# Designing a minibinder for an actinomycete cytoplasmic protein

How do you grip a surface that is oily in one place and charged right beside it? Our target, a cytoplasmic protein from Actinomycetes or possibly one domain of it, posed that problem. Its strands presented nonpolar side chains, while acidic and basic groups lay around them. A binder has to displace water from such a surface and offer something in return.

The target sequence was: MLEYTDAPGDRTTEHEHPDSVMVTLSSFRRRLHAGDAYRDVDLPTGLARWLPAQRHSGENIGDTASHALFVELKDGGPARPDEARLGPE

The 89-residue starting binder was: SPEYYVYVDIDLDALKSKDPDVPELLEKAFQVLLKEALKESGGSTIHVVFKFTDGDGKVTTYEGEVKNDEDSAKEFVKKLSDVKIKLKN

Predicted structure:
Amino acid sequence: MLEYTDAPGDRTTEHEHPDSVMVTLSSFRRRLHAGDAYRDVDLPTGLARWLPAQRHSGENIGDTASHALFVELKDGGPARPDEARLGPE
Amino acid sequence: SPEYYVYVDIDLDALKSKDPDVPELLEKAFQVLLKEALKESGGSTIHVVFKFTDGDGKVTTYEGEVKNDEDSAKEFVKKLSDVKIKLKN
């Protein structure tokens, strides 16, 4: 589980993240980049939203802080009881 | 043996927020996560392992099988919510 915060105008570099559930702890507005495309999203506080594994970058384009928790799936798949995609190796 | 495994690790020490709504929001997140995992399993019963690590480094593991019905997922998540409440103090 990760806790993320930023301020208006802050940007993240392009990165990969695993399958996760985002839980919003503030209301904020973000611009999400994937390659040459982008989309703007308004995120209300108290939202729980599934985020499939993807590569992206983001920017706080609102006037409030971003604040969220990310509950990451360490492993999910066919019967592999002793391995995780993002777990210990 | 289960055909699909899901592993989730929750580090409670990484959580900085003291928002009293966090336990309920995490419950919603876990329900969302299990619903999506059941979709990816093709509706098959999944084997689920949640590990909670508190600020003292104590690990509590919750493990079970979740069937593709809403009651099964809710019952599993209810057990997790009781633990989260105790561990956040």

Every structure here was computed, and every verdict on binding came from a prediction about the interface, with nothing measured.

At the start, the binder's first strand made backbone hydrogen bonds with target M1 and K74. Its first helix reached target E3 and L69, and its second helix lay across target V21, V23, V71, L73 and W50. Each trial mutated the current lead, the best binder up to that point, and was judged against it.

## Trial 1. L15E

For binding to the target, L15E was predicted to be severely detrimental. Binder L15, in the first helix, had packed against target L69. With glutamate there, the binder could not be placed reliably, so there were no new contacts to inspect. A carboxylate gives up water reluctantly, and a leucine neighbour probably offered it little compensation. The starting design remained the current lead.

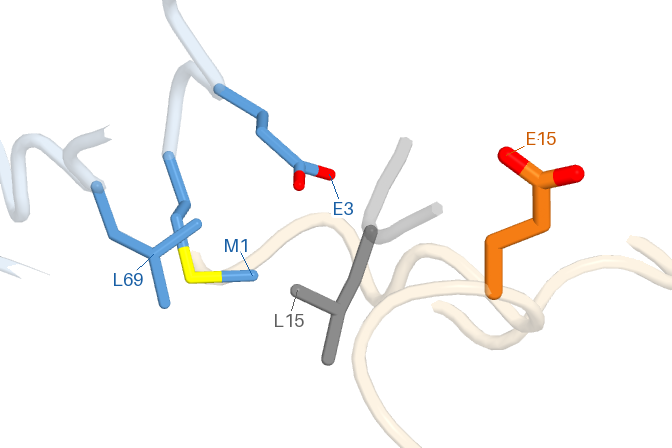
L15E near target M1, E3 and L69, with the designs superimposed and the old side chain in gray, the new one in orange and target residues in blue. The close-ups each come from a single predicted structure, whose polar contacts are dashed; the text goes by what most predictions agree on, which may be fewer bonds.

## Trial 2. A14L

Relative to the current lead, A14L strengthened the predicted association. Alanine at this first-helix position had only grazed target M1 and E3, whereas leucine packed against both.

The neighbours rearranged too. Binder K18 gained a salt bridge to target E3 and packed on target L25. Binder L15 left target L69, and the backbone hydrogen bonds from binder K16 and S17 to target E3 disappeared. The longer side chain may have helped, although its own contacts could not be separated from this reshuffling. A14L was carried forward.

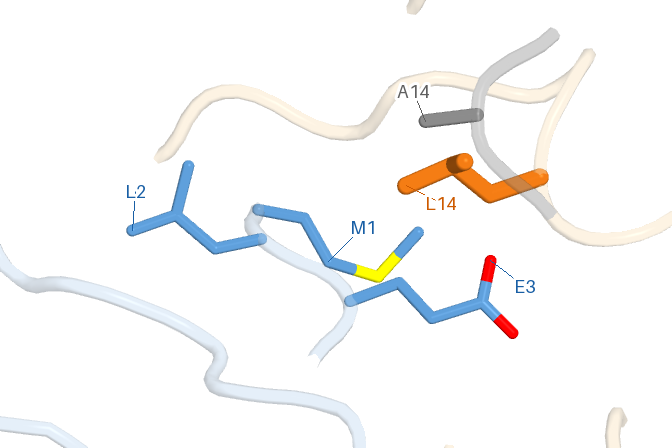
A14L beside target M1, L2 and E3, with the designs superimposed.

## Trial 3. E40R

Versus the current lead, E40R was predicted to bind far better. Binder E40, in the second helix, had held a negative charge close to target D19. Arginine formed salt bridges with target D19 and D75 and packed against target W50. Binder Y4 also gained a hydrogen bond and packing with target D75.

The likely explanation was that repulsion had become attraction. Arginine suits such a corner because its long chain can lie against an aromatic ring while its tip reaches nearby carboxylates. This design became the current lead.

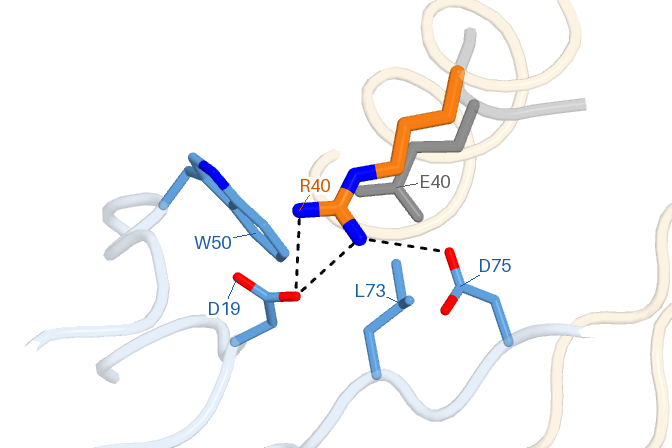
E40R among target D19, W50, L73 and D75.

## Trial 4. L25K and L33Y

With L25K and L33Y together, predicted binding weakened sharply. Both sat in the second helix. Binder L25 had packed on target V23 and G46; lysine kept G46, lost V23 and hydrogen-bonded to target T45. Binder L33 had packed on target V21 and L73, and tyrosine added target V71.

The whole binder shifted, and its L14 lost target M1 and E3. Either a charge or a bulkier ring over this nonpolar patch might have unseated it, and the pair did not reveal which. Neither mutation was kept.

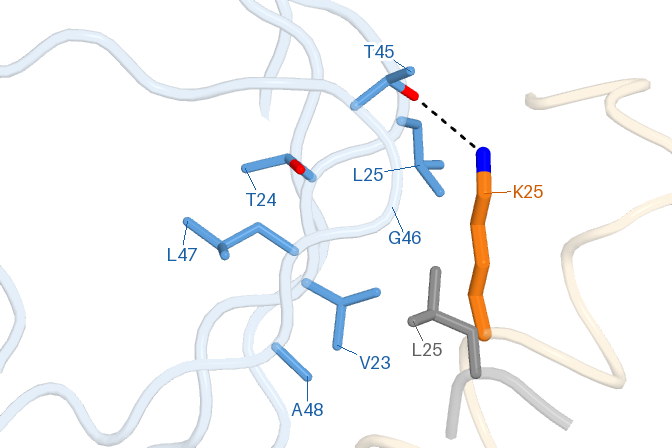
L25K near target V23, T45, G46 and A48.

## Trial 5. A29P and A37E

A29P and A37E in the binder greatly weakened predicted binding. Both were again in the second helix. Binder A29 had rested on target V21, but in a shifted pose the proline met target M1 and V23. Binder A37 had only brushed target L73, while glutamate hydrogen-bonded to target T45. The first strand lost its links from Y4 to target D75 and from Y5 to target G76.

Proline cannot donate a helical backbone hydrogen bond, and glutamate brought charge to a position that had been near a leucine. Either could have been responsible, and both were dropped.

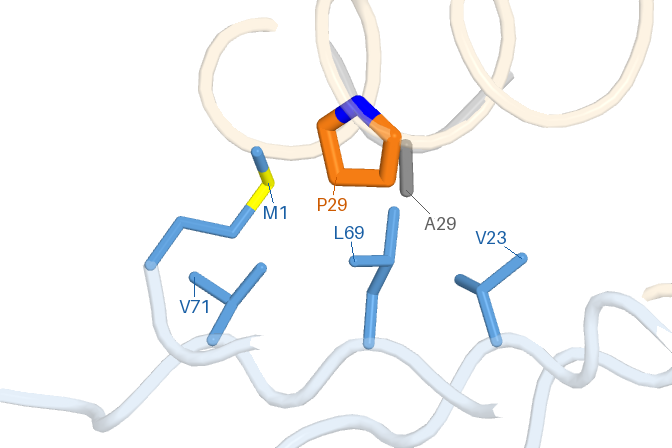
A29P near target M1, V23, L69 and V71, with the designs superimposed.

## Trial 6. L14K

For predicted binding, L14K was roughly neutral. Binder L14 had packed on target M1 and E3, while lysine made only glancing contact with E3. Binder K18 lost its salt bridge, and binder L15, K16 and S17 recovered their original contacts.

This qualified the earlier result with A14L, since leucine's packing was evidently dispensable in this design. The first helix seemed to have alternative ways of sitting that served about equally well. The current lead kept L14.

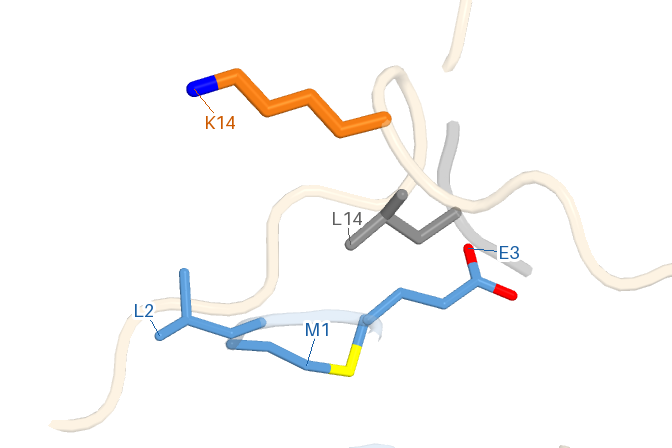
L14K beside target M1, L2 and E3.

## Trial 7. K28R

Relative to the current lead, K28R did not appreciably alter the predicted association. Lysine at this second-helix position had packed on target A48, whereas arginine hydrogen-bonded to the backbone of target G46. The charge was preserved, and one modest contact apparently substituted for another. K28 stayed.

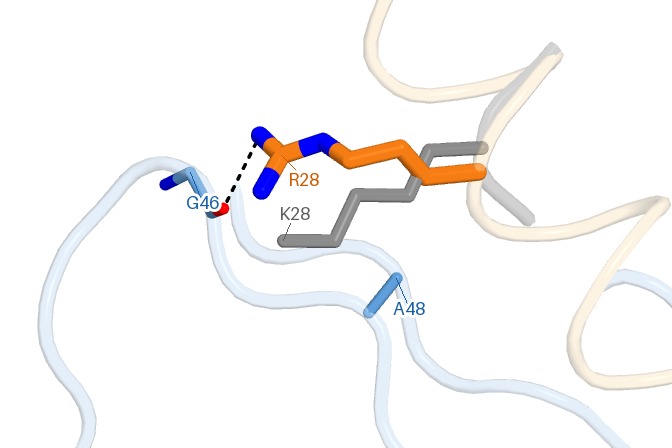
K28R near target G46 and A48.

## Trial 8. E3S

Versus the current lead, E3S was expected to bind about equally well. The binder's own E3, in a loop at its amino terminus, had just skimmed target G76 and G77. Serine skimmed those and target P78. Neither side chain really engaged the target, which probably explained the indifference. The mutation was not retained.

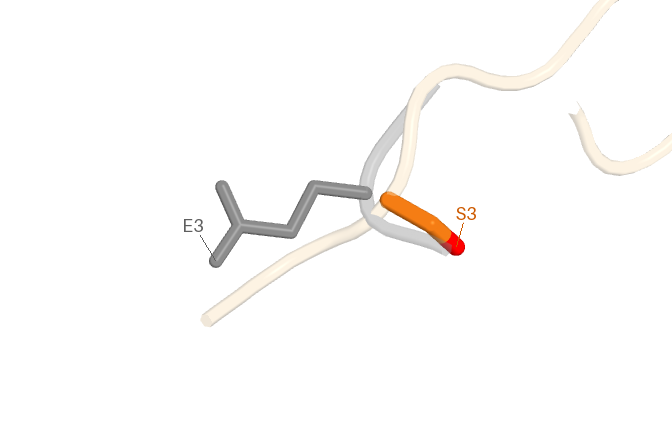
E3S in the binder, with no target residue close enough to be drawn.

## Trial 9. S17T and E36K

With S17T and E36K together, predicted binding improved. Binder position 17, in a loop, made no consistent target contact as serine or threonine. In the second helix, binder E36 had packed on target W50; lysine kept that packing and added a salt bridge to target E89.

Binder R40 also gained a salt bridge to target E83 and packed against target R80, despite their like charges, while binder Y5 lost its backbone bond to target G76. More positive charge facing these acidic residues was a plausible explanation, but neither mutation was tested alone. Both entered the current lead.

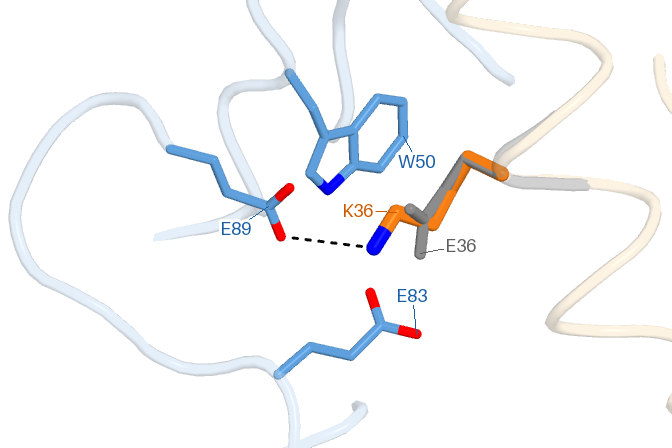
E36K near target W50, E83 and E89, with the designs superimposed.

## Trial 10. Y7E and F30M

Y7E and F30M in the binder weakened predicted binding. In the first strand, glutamate preserved Y7's backbone bond and packing with target K74. In the second helix, methionine packed on target V71, as F30 had.

The losses appeared elsewhere: binder Y4 let go of target D75, and binder D9 lost its backbone bond to target M1. New contacts, including a salt bridge from binder E3 to target R80, did not compensate. Removing the aromatic rings may have loosened the binder's seating, though the blame could not be divided. Both mutations were discarded.

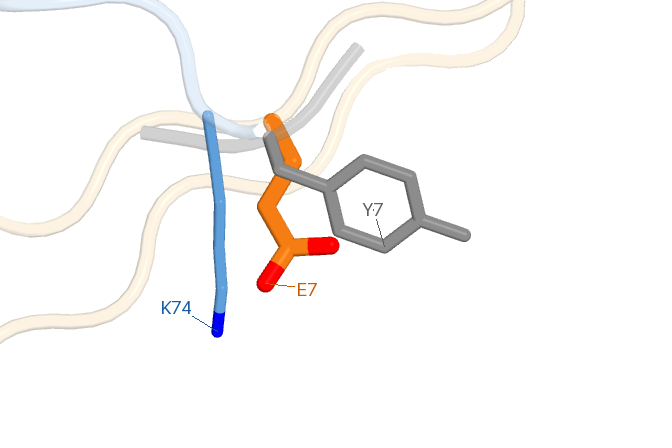
Y7E beside target K74.

## Trial 11. D9I

For binding to the target, D9I was computed to be about neutral. Binder D9, in the first strand, had made a backbone hydrogen bond to target M1 and a salt bridge to target K74. Isoleucine kept only the backbone bond, and some packing by binder Y7 and K18 also went. The salt bridge therefore seemed to contribute little, as is common when water competes for the charges. D9 remained.

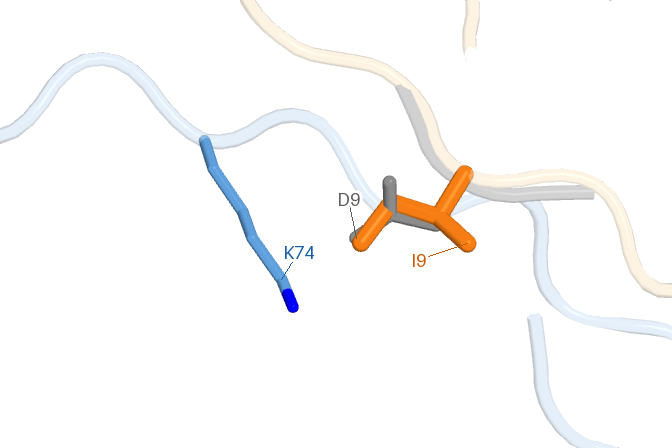
D9I beside target K74.

## Trial 12. A29R

Relative to the current lead, A29R drastically weakened the predicted association. Binder A29 had packed on target V21, and the arginine variant yielded no dependable pose. Alanine lets a helix approach a sheet closely, so a long, charged side chain probably had neither room nor a partner here. That reading was also compatible with the earlier loss in the pair containing A29P. Alanine was retained.

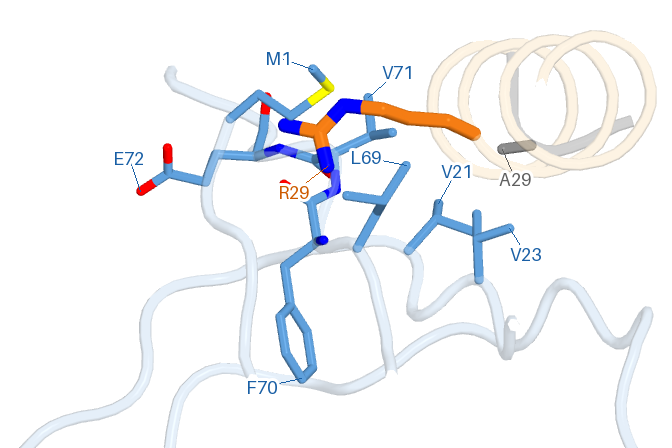
A29R near target V21, V23, L69 and V71, with the designs superimposed.

## Trial 13. V32K

Versus the current lead, V32K was predicted to bind worse. Binder V32, in the second helix, had packed on target V21. Lysine kept that contact and reached target A48 and R49, while binder L33 gained target V71 and binder K18 lost target H67.

Touching more of the target was not enough. The lysine found no salt bridge, and its charge was perhaps poorly accommodated between nonpolar residues and an arginine. V32 stayed.

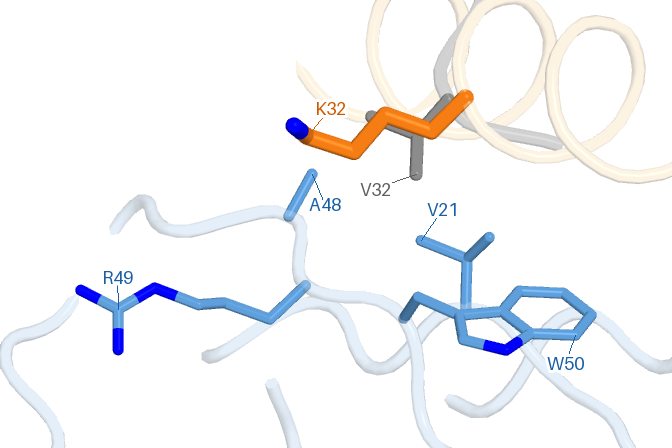
V32K among target V21, A48, R49 and W50.

## Trial 14. K18R and R40E

With K18R and R40E together, predicted binding fell steeply. At binder loop position 18, arginine kept the salt bridge to target E3 but lost lysine's packing on target L25 and H67. At position 40, glutamate gave up the salt bridges to target D19, D75 and E83 and again set a negative charge beside D19. Binder Y4 lost target D75 as well.

The earlier gain from E40R made the charge reversal the likelier cause, although this pair alone could not establish that. The current lead was unchanged.

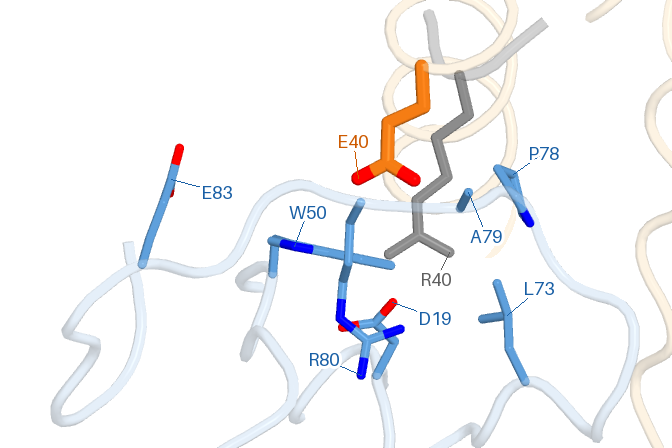
R40E near target D19, W50, R80 and E83.

## Trial 15. I10V

I10V in the binder left predicted binding essentially as it was. Both isoleucine and valine at this first-strand position packed on target M1, although binder K18 lost target H67. Both are branched, nonpolar residues well suited to strands, so the missing carbon apparently mattered little. The current lead kept I10.

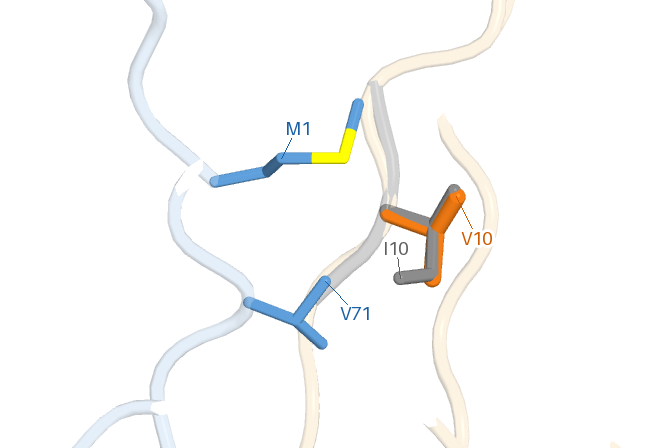
I10V near target M1 and V71.

## Trial 16. Y7K

For predicted binding, Y7K was detrimental. Lysine preserved tyrosine's backbone bond and packing with target K74, and even added a salt bridge to target D75. However, binder R40 lost its own bridge to D75, and binder K18 lost target H67.

The lysine may simply have taken over R40's partner. Since the design containing Y7E had also fared worse, the tyrosine ring might have offered something that neither charge could replace. Y7 was kept.

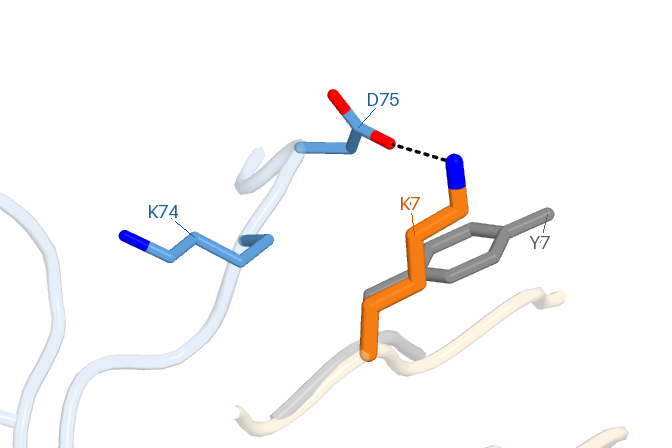
Y7K beside target K74 and D75.

## Trial 17. R40E

Relative to the current lead, R40E alone greatly weakened the predicted association. Binder R40 had bridged to target D19, D75 and E83. Glutamate did find a salt bridge with target R80, but it again faced the like charge of D19, and binder Y4 again lost target D75.

The reversal was thus sufficient for a large loss without K18R. Despite the nearby target arginine, this corner appeared to behave as an acidic site. R40 stayed.

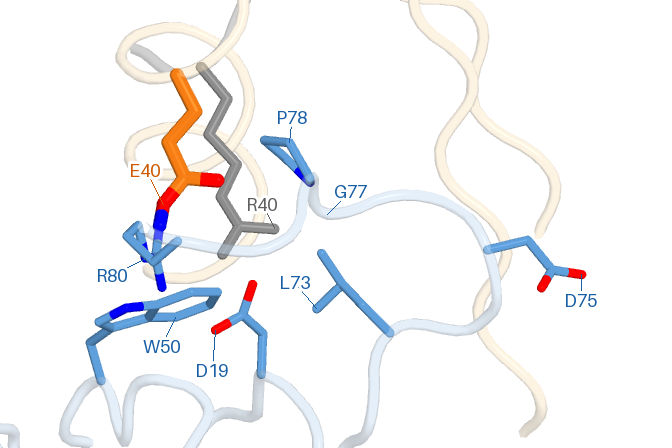
R40E among target D19, W50, D75 and R80.

## What this target wants from a binder

The best design overall emerged from trial 9 and carried A14L, S17T, E36K and E40R. Its interface was modelled with confidence, and it was predicted to bind far better than the start.

Its sequence was: SPEYYVYVDIDLDLLKTKDPDVPELLEKAFQVLLKKALKRSGGSTIHVVFKFTDGDGKVTTYEGEVKNDEDSAKEFVKKLSDVKIKLKN

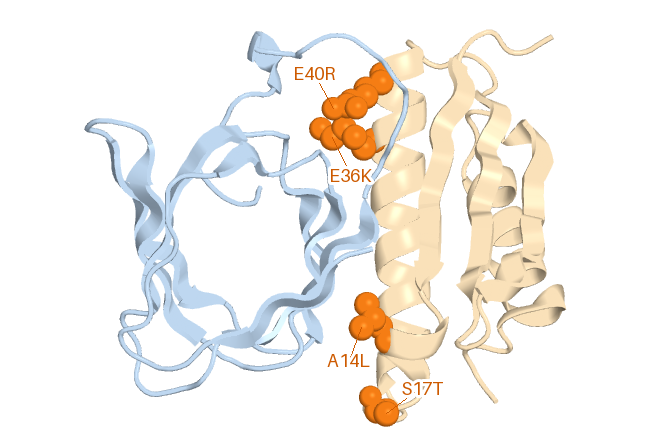
The final complex, with the target in pale blue, the binder in pale orange and the side chains that differ from the start as orange spheres.

The predictions most clearly favored arginine at binder position 40, facing target D19, D75 and E83. Lysine at binder 36, against target W50 and E89, fitted the same picture, though it was only tested alongside S17T.

Over the target's nonpolar strands, they favored an uncharged helical face, with a small alanine at binder 29 and valine at 32, both on target V21. Binder L25, F30 and L33 completed that face, but were changed only in pairs. The first strand held target M1 and K74 through its backbone, with tyrosine preferred at binder 7. In the first helix, leucine was favored over glutamate at 15 and over alanine at 14, where lysine later did about as well. Binder positions 3, 9, 10 and 28 tolerated the substitutions tried.

The predictions argued against an acid near target D19, against charge or bulk pressed onto the nonpolar patch, and against any new contact bought by disturbing the ones around it.